Client: Which surface of the anti-sigma-F factor RsbW, from Actinomycetes, does this 68-residue minibinder cover?

Target sequence: MNDEGPGSRASGGMPAVDRSLDEVIELRLPAETYQIPLVRMLAQAVAARADYGLDAIADAKMAVDEACAQVVSTAAPGAAMTCQFTVSPEGIRFTVKTRTGQPEPPSERSFGWHVLTTLAANVSARSVPDPAEDGYALTLDLDLHREASG

Starting binder: MTPEERAELARLKAILARKIAQSDHLIGEHQRMLARGEATPFDKERFRATVRLFLEEKTEIRRMIAAI

Predicted structure:
Amino acid sequence: MNDEGPGSRASGGMPAVDRSLDEVIELRLPAETYQIPLVRMLAQAVAARADYGLDAIADAKMAVDEACAQVVSTAAPGAAMTCQFTVSPEGIRFTVKTRTGQPEPPSERSFGWHVLTTLAANVSARSVPDPAEDGYALTLDLDLHREASG
Amino acid sequence: MTPEERAELARLKAILARKIAQSDHLIGEHQRMLARGEATPFDKERFRATVRLFLEEKTEIRRMIAAI
Repeated sequence: MNDEGPGSRASGGMPAVDRSLDEVIELRLPAETYQIPLVRMLAQAVAARADYGLDAIADAKMAVDEACAQVVSTAAPGAAMTCQFTVSPEGIRFTVKTRTGQPEPPSERSFGWHVLTTLAANVSARSVPDPAEDGYALTLDLDLHREASG
Repeated sequence: MTPEERAELARLKAILARKIAQSDHLIGEHQRMLARGEATPFDKERFRATVRLFLEEKTEIRRMIAAI
């Protein structure tokens, strides 16, 4: 007997590939400007290994550089930043997190945001209270397209 | 080289050339922000560093185009 009308309340992966197979590459380093080139170099390597074209690798490097720069400029003194590359068949998602004293995330109307949305997709940022740190946890996310929009 | 390979290299060169033009556009936007005088000293240094990075990337892309 065939299963007619399966309960296709599919958990999050039915219209797209299940992300349980994603590879995550994570690093934690001081939220400081001199560290940004290291993250940029890793972005190049991760994108190259994922078979990104040369134009897409260039976008990835620049988007990651800008994202880290915004996080560094917002980070509380002495804070670390945690950078995460999530690699899937659809592409790479970059996430960077830090501790900040600022209650609001970077403005979507800022020049830096414009740069990010020019180089990457699905750019989002949030800042949530972190009582344990007496401040806020800032998270910035973006998608690095395998095919640069040109 | 086959006609197909020649066409693919031409397409790749065109894509890289367009990326250079995008970098030039972003460089110009950063330079305009520097000229406005509204940016803090920290932002100005960051914008200058970003322009240097785009210029370096353009140089690398030009080298790639010349090599293929």

Consultant: Its two helices lie across a largely helical surface that mixes acidic side chains with hydrophobic patches. All structures and binding outcomes here are computed predictions, not measurements. Each candidate is compared with the template, the best design so far.

Client: Binder Lys19, in the first helix, rests against target Asp55 and forms a salt bridge with target Asp59. With arginine in place of Lys19, does the binder hold on as well?

Consultant: No, it is predicted to hold on far less well, with no reliable binding pose. The charge is preserved, so arginine's broader tip may be the problem.

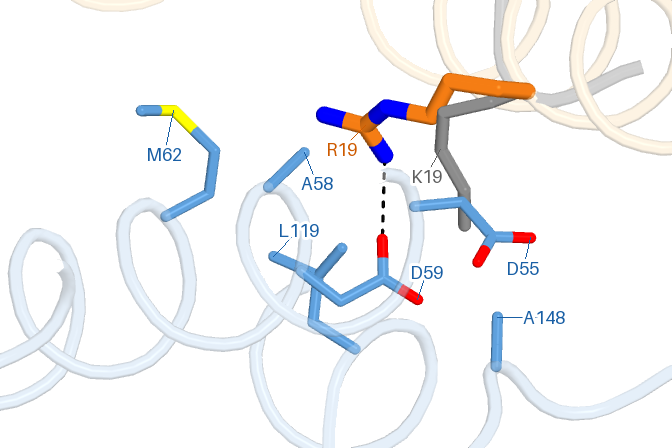
Arginine in place of Lys19, with the old side chain gray, the new one orange and target residues, including Asp55 and Asp59, blue. Throughout, dashed lines are the polar contacts of just the one model drawn; some don't hold up in repeat predictions, and the text doesn't count them.

Client: Binder Gln22 grazes target Asp59, Thr118 and Leu119, while binder Met64 touches target Leu54. Would glycine in place of Gln22 and tyrosine in place of Met64 make a stronger or weaker candidate?

Consultant: Much weaker, by prediction, and its placement is uncertain. Glycine may loosen the helix or tyrosine may crowd its neighbors, but their effects cannot be separated.

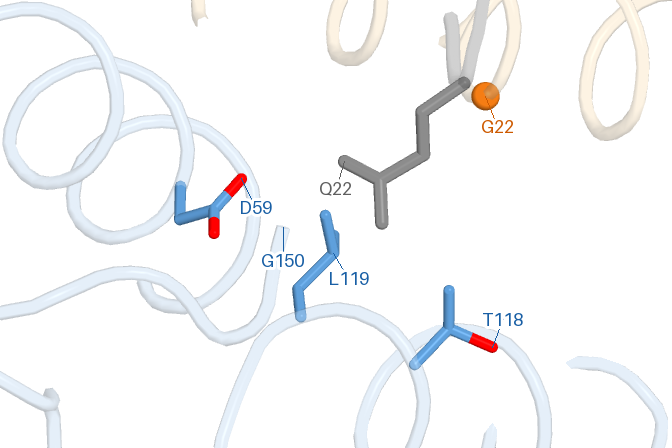
Glycine in place of Gln22, overlaid on the template's pose near target Asp59, Thr118 and Leu119.

Client: Binder Glu57, in the second helix, lies against target Ala58. With aspartate in place of Glu57, would binding remain the same?

Consultant: No, predicted binding drops sharply, leaving no dependable pose. Aspartate keeps the charge but may be too short to keep the contact.

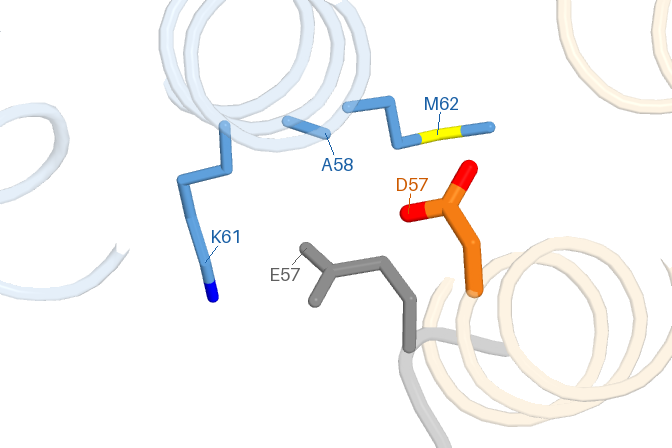
Aspartate in place of Glu57, near target Ala58, Lys61 and Met62.

Client: With arginine in place of Glu57 at that same contact, does the binder hold on as well?

Consultant: No, it is expected to hold on less well, though the loss is smaller than with aspartate. Its pose is also unclear. Together, these swaps suggest that both length and charge matter.

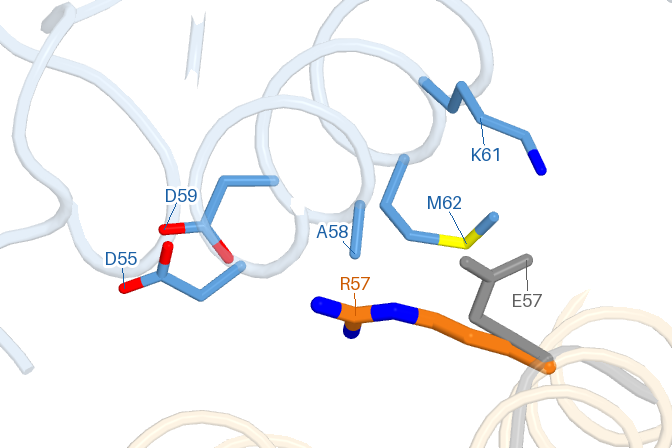
Arginine in place of Glu57, overlaid on the template's pose near target Ala58 and Lys61.

Client: Binder Arg46, in the second helix, forms a salt bridge with target Glu66 and touches target Ala69. Is a candidate with tryptophan in place of Arg46 stronger or weaker?

Consultant: Far weaker, the prediction suggests, with no convincing fit. A bulky neutral ring cannot supply the salt bridge, which probably contributes.

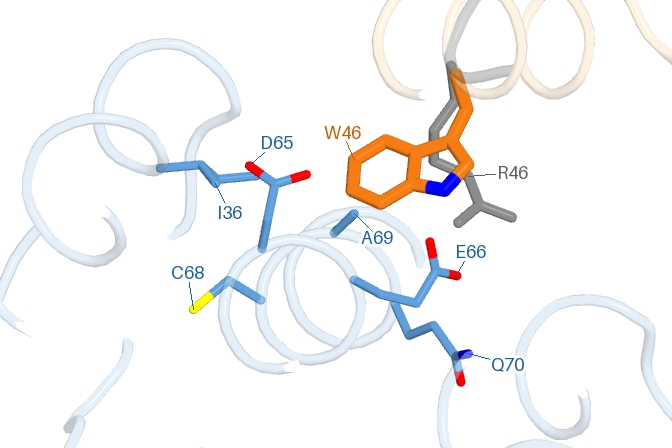
Tryptophan in place of Arg46, overlaid on the template's pose near target Asp65, Glu66 and Ala69.

Client: In the binder's first helix, Glu29 and His30 touch target Phe111, and Glu29 also lies against and hydrogen-bonds to target His114. With phenylalanine in place of both, would binding stay the same?

Consultant: No, computed binding falls steeply and the pose is unresolved. Losing the hydrogen bond may matter, though either swap could be responsible.

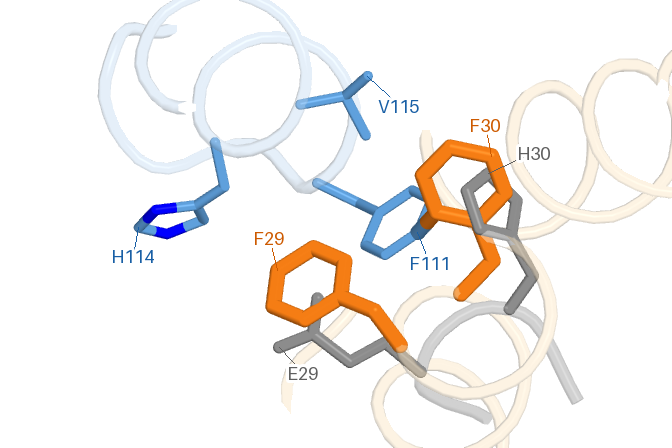
Phenylalanine in place of Glu29 and His30, near target Phe111, His114 and Val115.

Client: With methionine in place of Arg46, the partner of target Glu66, does the binder hold on as well?

Consultant: No, its predicted hold is much poorer, with no settled pose. Methionine is slim and flexible, so bulk alone seems not to explain the losses here.

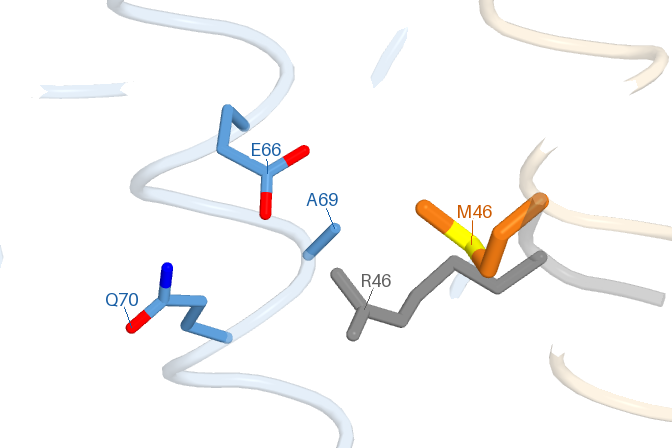
Methionine in place of Arg46, overlaid on the template's pose near target Glu66 and Ala69.

Client: Would histidine in place of Lys19, which pairs with target Asp59, make a stronger or weaker candidate?

Consultant: Far weaker in the prediction, which cannot place it reliably. Histidine is shorter and mostly uncharged, so it probably cannot sustain the salt bridge.

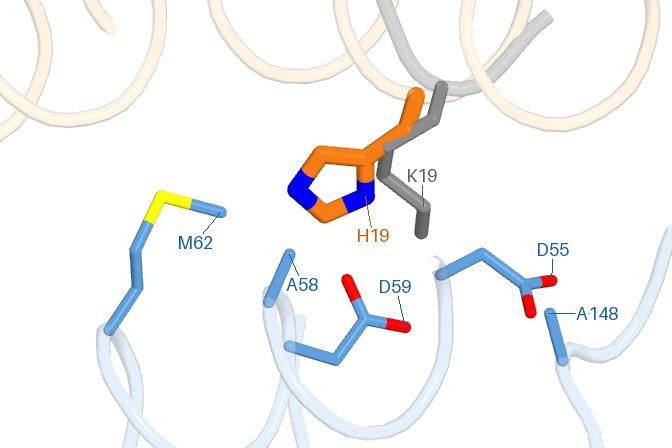
Histidine in place of Lys19, near target Asp55 and Asp59.

Client: Binder Arg18 has no lasting target contact, unlike its salt-bridging neighbor. With serine in place of Arg18 and asparagine in place of Lys19, is binding unchanged?

Consultant: No, it is predicted to fall greatly, and no clear pose emerges. Losing lysine is the likelier cause, given the other swaps there, but serine may contribute.

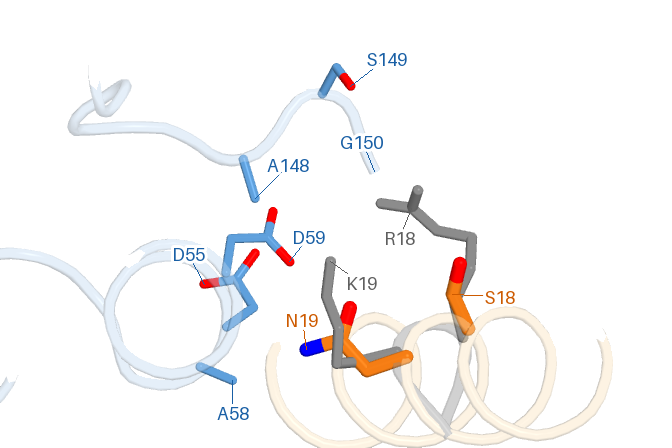
Serine in place of Arg18 and asparagine in place of Lys19, overlaid on the template's pose near target Asp55 and Asp59.

Client: Binder Ile15, in the first helix, leans on target Asp55. With lysine in place of Ile15, does the binder hold on as well?

Consultant: Yes, and even better, by prediction. Lysine keeps that contact and adds a salt bridge to Glu147 in a target loop, so a positive charge seems to suit this acidic patch. This becomes the template.

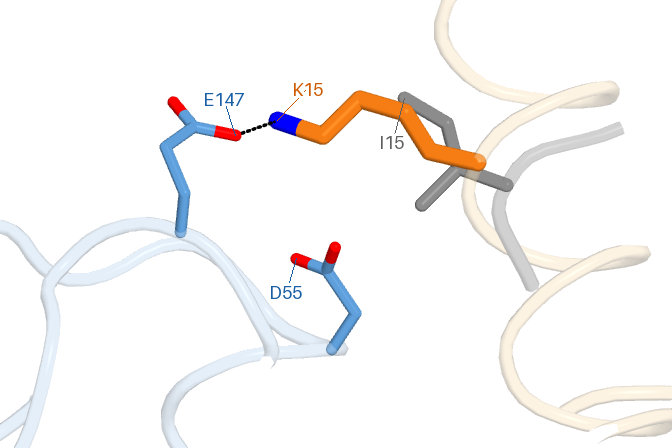
Lysine in place of Ile15, near target Asp55 and Glu147.

Client: Would lysine in place of Glu29, beside target Phe111 and His114, make a stronger or weaker candidate?

Consultant: Much weaker, as modelled, with no trustworthy pose. Lysine cannot accept a hydrogen bond as glutamate can, which may break the link to target His114.

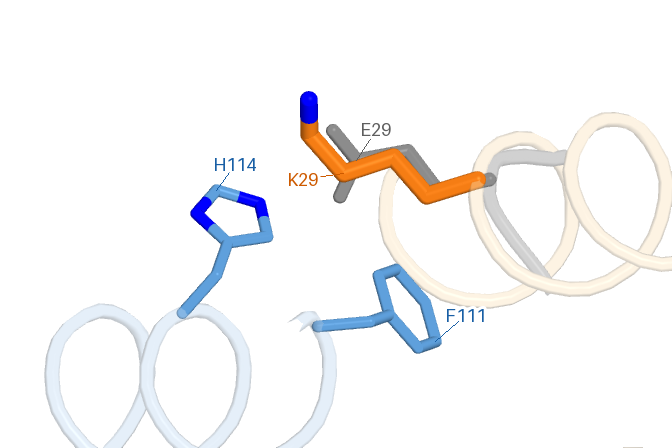
Lysine in place of Glu29, overlaid on the template's pose near target Phe111 and His114.

Client: If glutamine in place of Glu29 were the only difference at that contact, would binding remain the same?

Consultant: No, expected binding drops sharply and the placement is doubtful. Glutamine has a similar shape and can form hydrogen bonds, so the negative charge itself appears important.

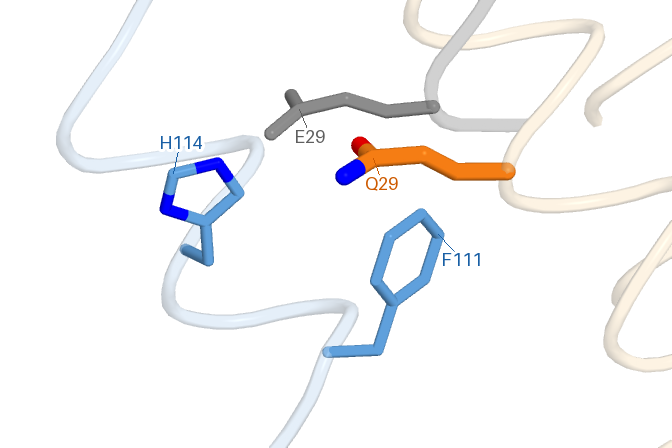
Glutamine in place of Glu29, near target Phe111 and His114.

Client: In this template, binder Arg46 touches target Ala69 and engages target Asp65 through a salt bridge and a hydrogen bond to its backbone. With lysine in place of Arg46, is the hold as good?

Consultant: No, it is predicted to be far poorer, without a reliable pose. Charge alone seems insufficient, and arginine's reach and forked hydrogen-bonding tip probably matter.

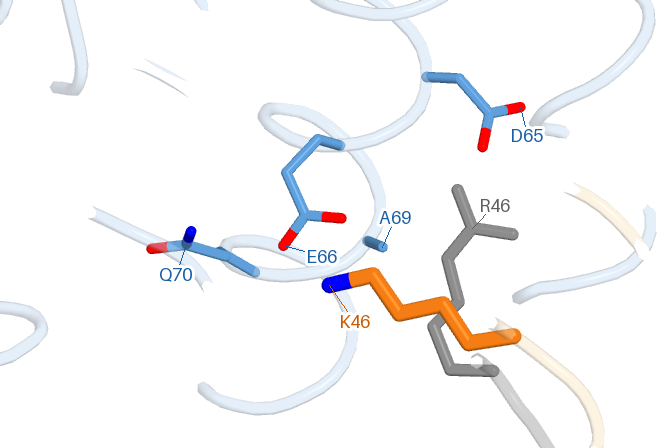
Lysine in place of Arg46, overlaid on the template's pose near target Asp65, Glu66 and Ala69.

Client: Binder Leu55, in the second helix, makes no sustained contact with the target. Would glutamate in place of Leu55 make a stronger or weaker candidate?

Consultant: Far stronger, the prediction suggests, and it becomes the template. Glutamate makes no sustained contact either, although binder Ile61 now meets target Leu54. The contacts do not readily explain so large a gain, and the effect may be indirect.

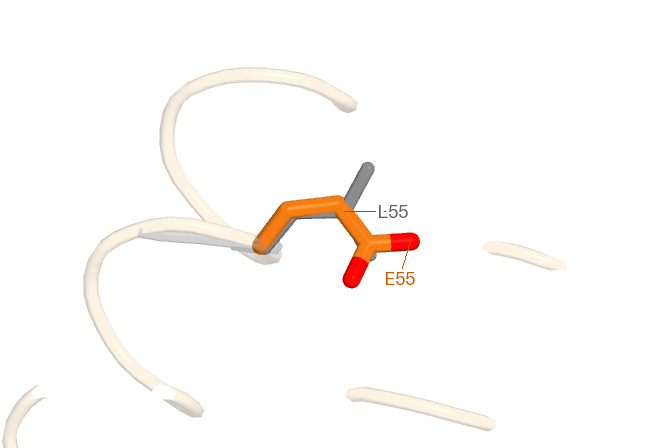
Glutamate in place of Leu55, with no target residue near enough to draw.

Client: With just phenylalanine in place of Glu29, the hydrogen-bond partner of target His114, would binding stay the same?

Consultant: No, computed binding decreases greatly, with no clear pose. The swap is harmful even with binder His30 intact, probably because a ring cannot replace glutamate's polar interaction.

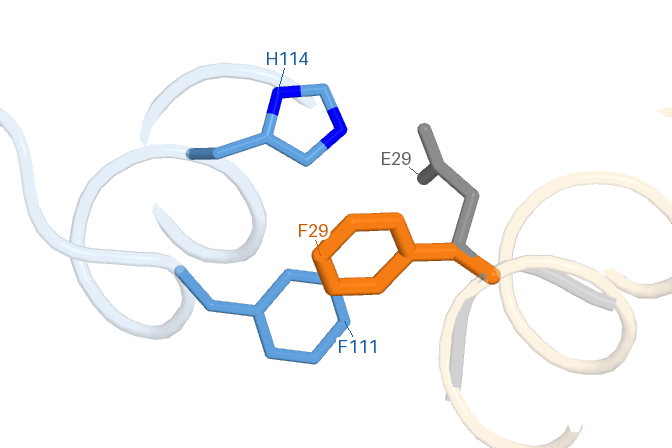
Phenylalanine in place of Glu29, overlaid on the template's pose near target Phe111 and His114.

Client: Binder Lys15 now forms a salt bridge with target Asp55. With isoleucine in place of Lys15, plus phenylalanine in place of Glu29 beside target His114, does the binder hold on as well?

Consultant: No, its predicted hold is far weaker and its pose uncertain. Phenylalanine alone already causes a large loss, so this says little about position 15.

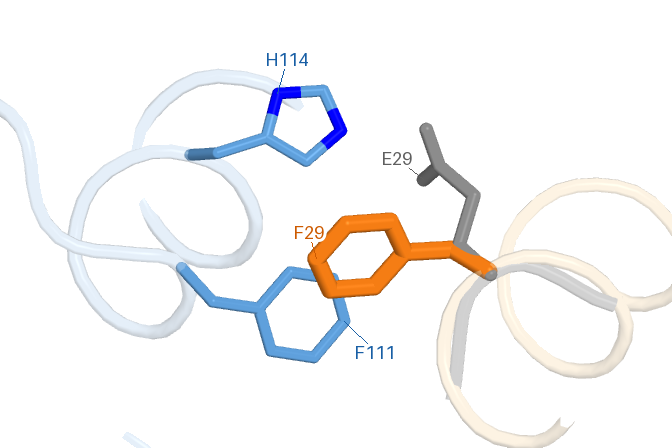
Phenylalanine in place of Glu29 in the double swap, overlaid on the template's pose near target Phe111 and His114.

Client: In the first helix, binder Leu16 touches target Leu54, while binder Ser23 has no regular target partner. Would tyrosine in place of Leu16 and methionine in place of Ser23 make a stronger or weaker candidate?

Consultant: Stronger, by prediction, and both swaps are kept. Tyrosine lies against target Leu54 and Asp55, and methionine reaches target Met62. Binder Leu53 gains contact with target Asp65, and binder Glu57 with target Lys61, while binder Arg46 loses its salt bridge to target Asp65. Fuller hydrophobic packing probably helps, though neither swap can be credited alone.

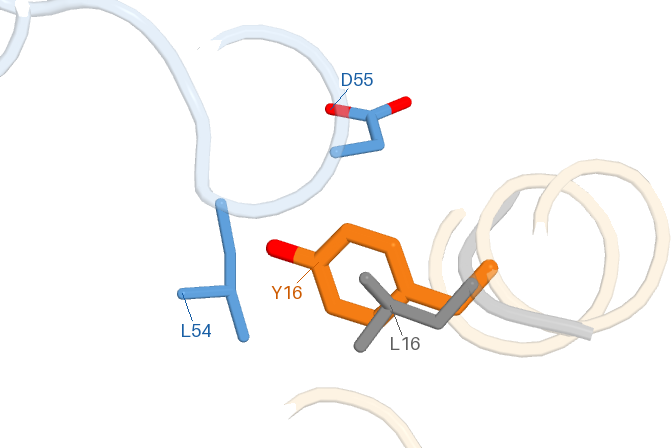
Tyrosine in place of Leu16, near target Leu54 and Asp55.

Client: Which design comes out best overall?

Consultant: The binder carrying Lys15, Tyr16, Met23 and Glu55. It is predicted to bind far better than the starting design, with a confidently modelled interface.

Final binder: MTPEERAELARLKAKYARKIAQMDHLIGEHQRMLARGEATPFDKERFRATVRLFEEEKTEIRRMIAAI

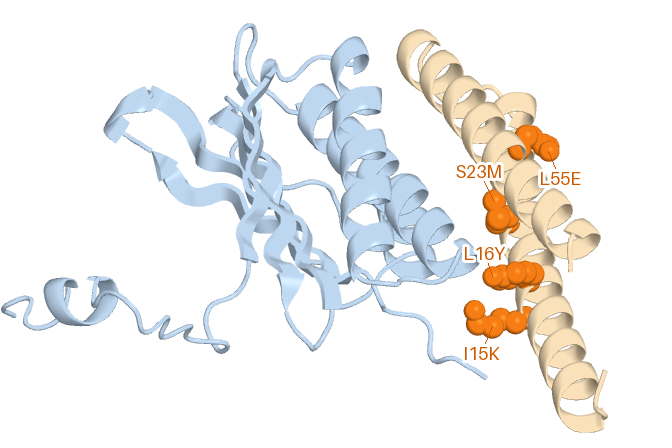
The final complex, with the target pale blue, the binder pale orange and side chains that differ from the start as orange spheres.

Client: What does this target want from a binder?

Consultant: The predictions favor particular charged side chains: binder Lys15 and Lys19 facing target Asp55 and Asp59, binder Arg46 at target Glu66, binder Glu29 at target His114, and binder Glu57 at target Ala58 and Lys61.

They also favor sizeable, mostly nonpolar side chains over the hydrophobic patches. Binder Tyr16, Ile61 and Met64 cover target Leu54, while binder Met23, Leu53 and Phe54 cover target Met62. Binder His30, Met33 and Phe47 meet target Phe111, and binder Leu26 meets target Thr118 and Leu119. Support for these comes mainly from the modelled contacts, as none is swapped alone. Away from the interface, glutamate is favored over leucine at binder position 55.

Avoid disturbing binder positions 19, 29, 46 and 57, where even exchanging lysine and arginine, or replacing glutamate with a close relative, brings a large predicted loss.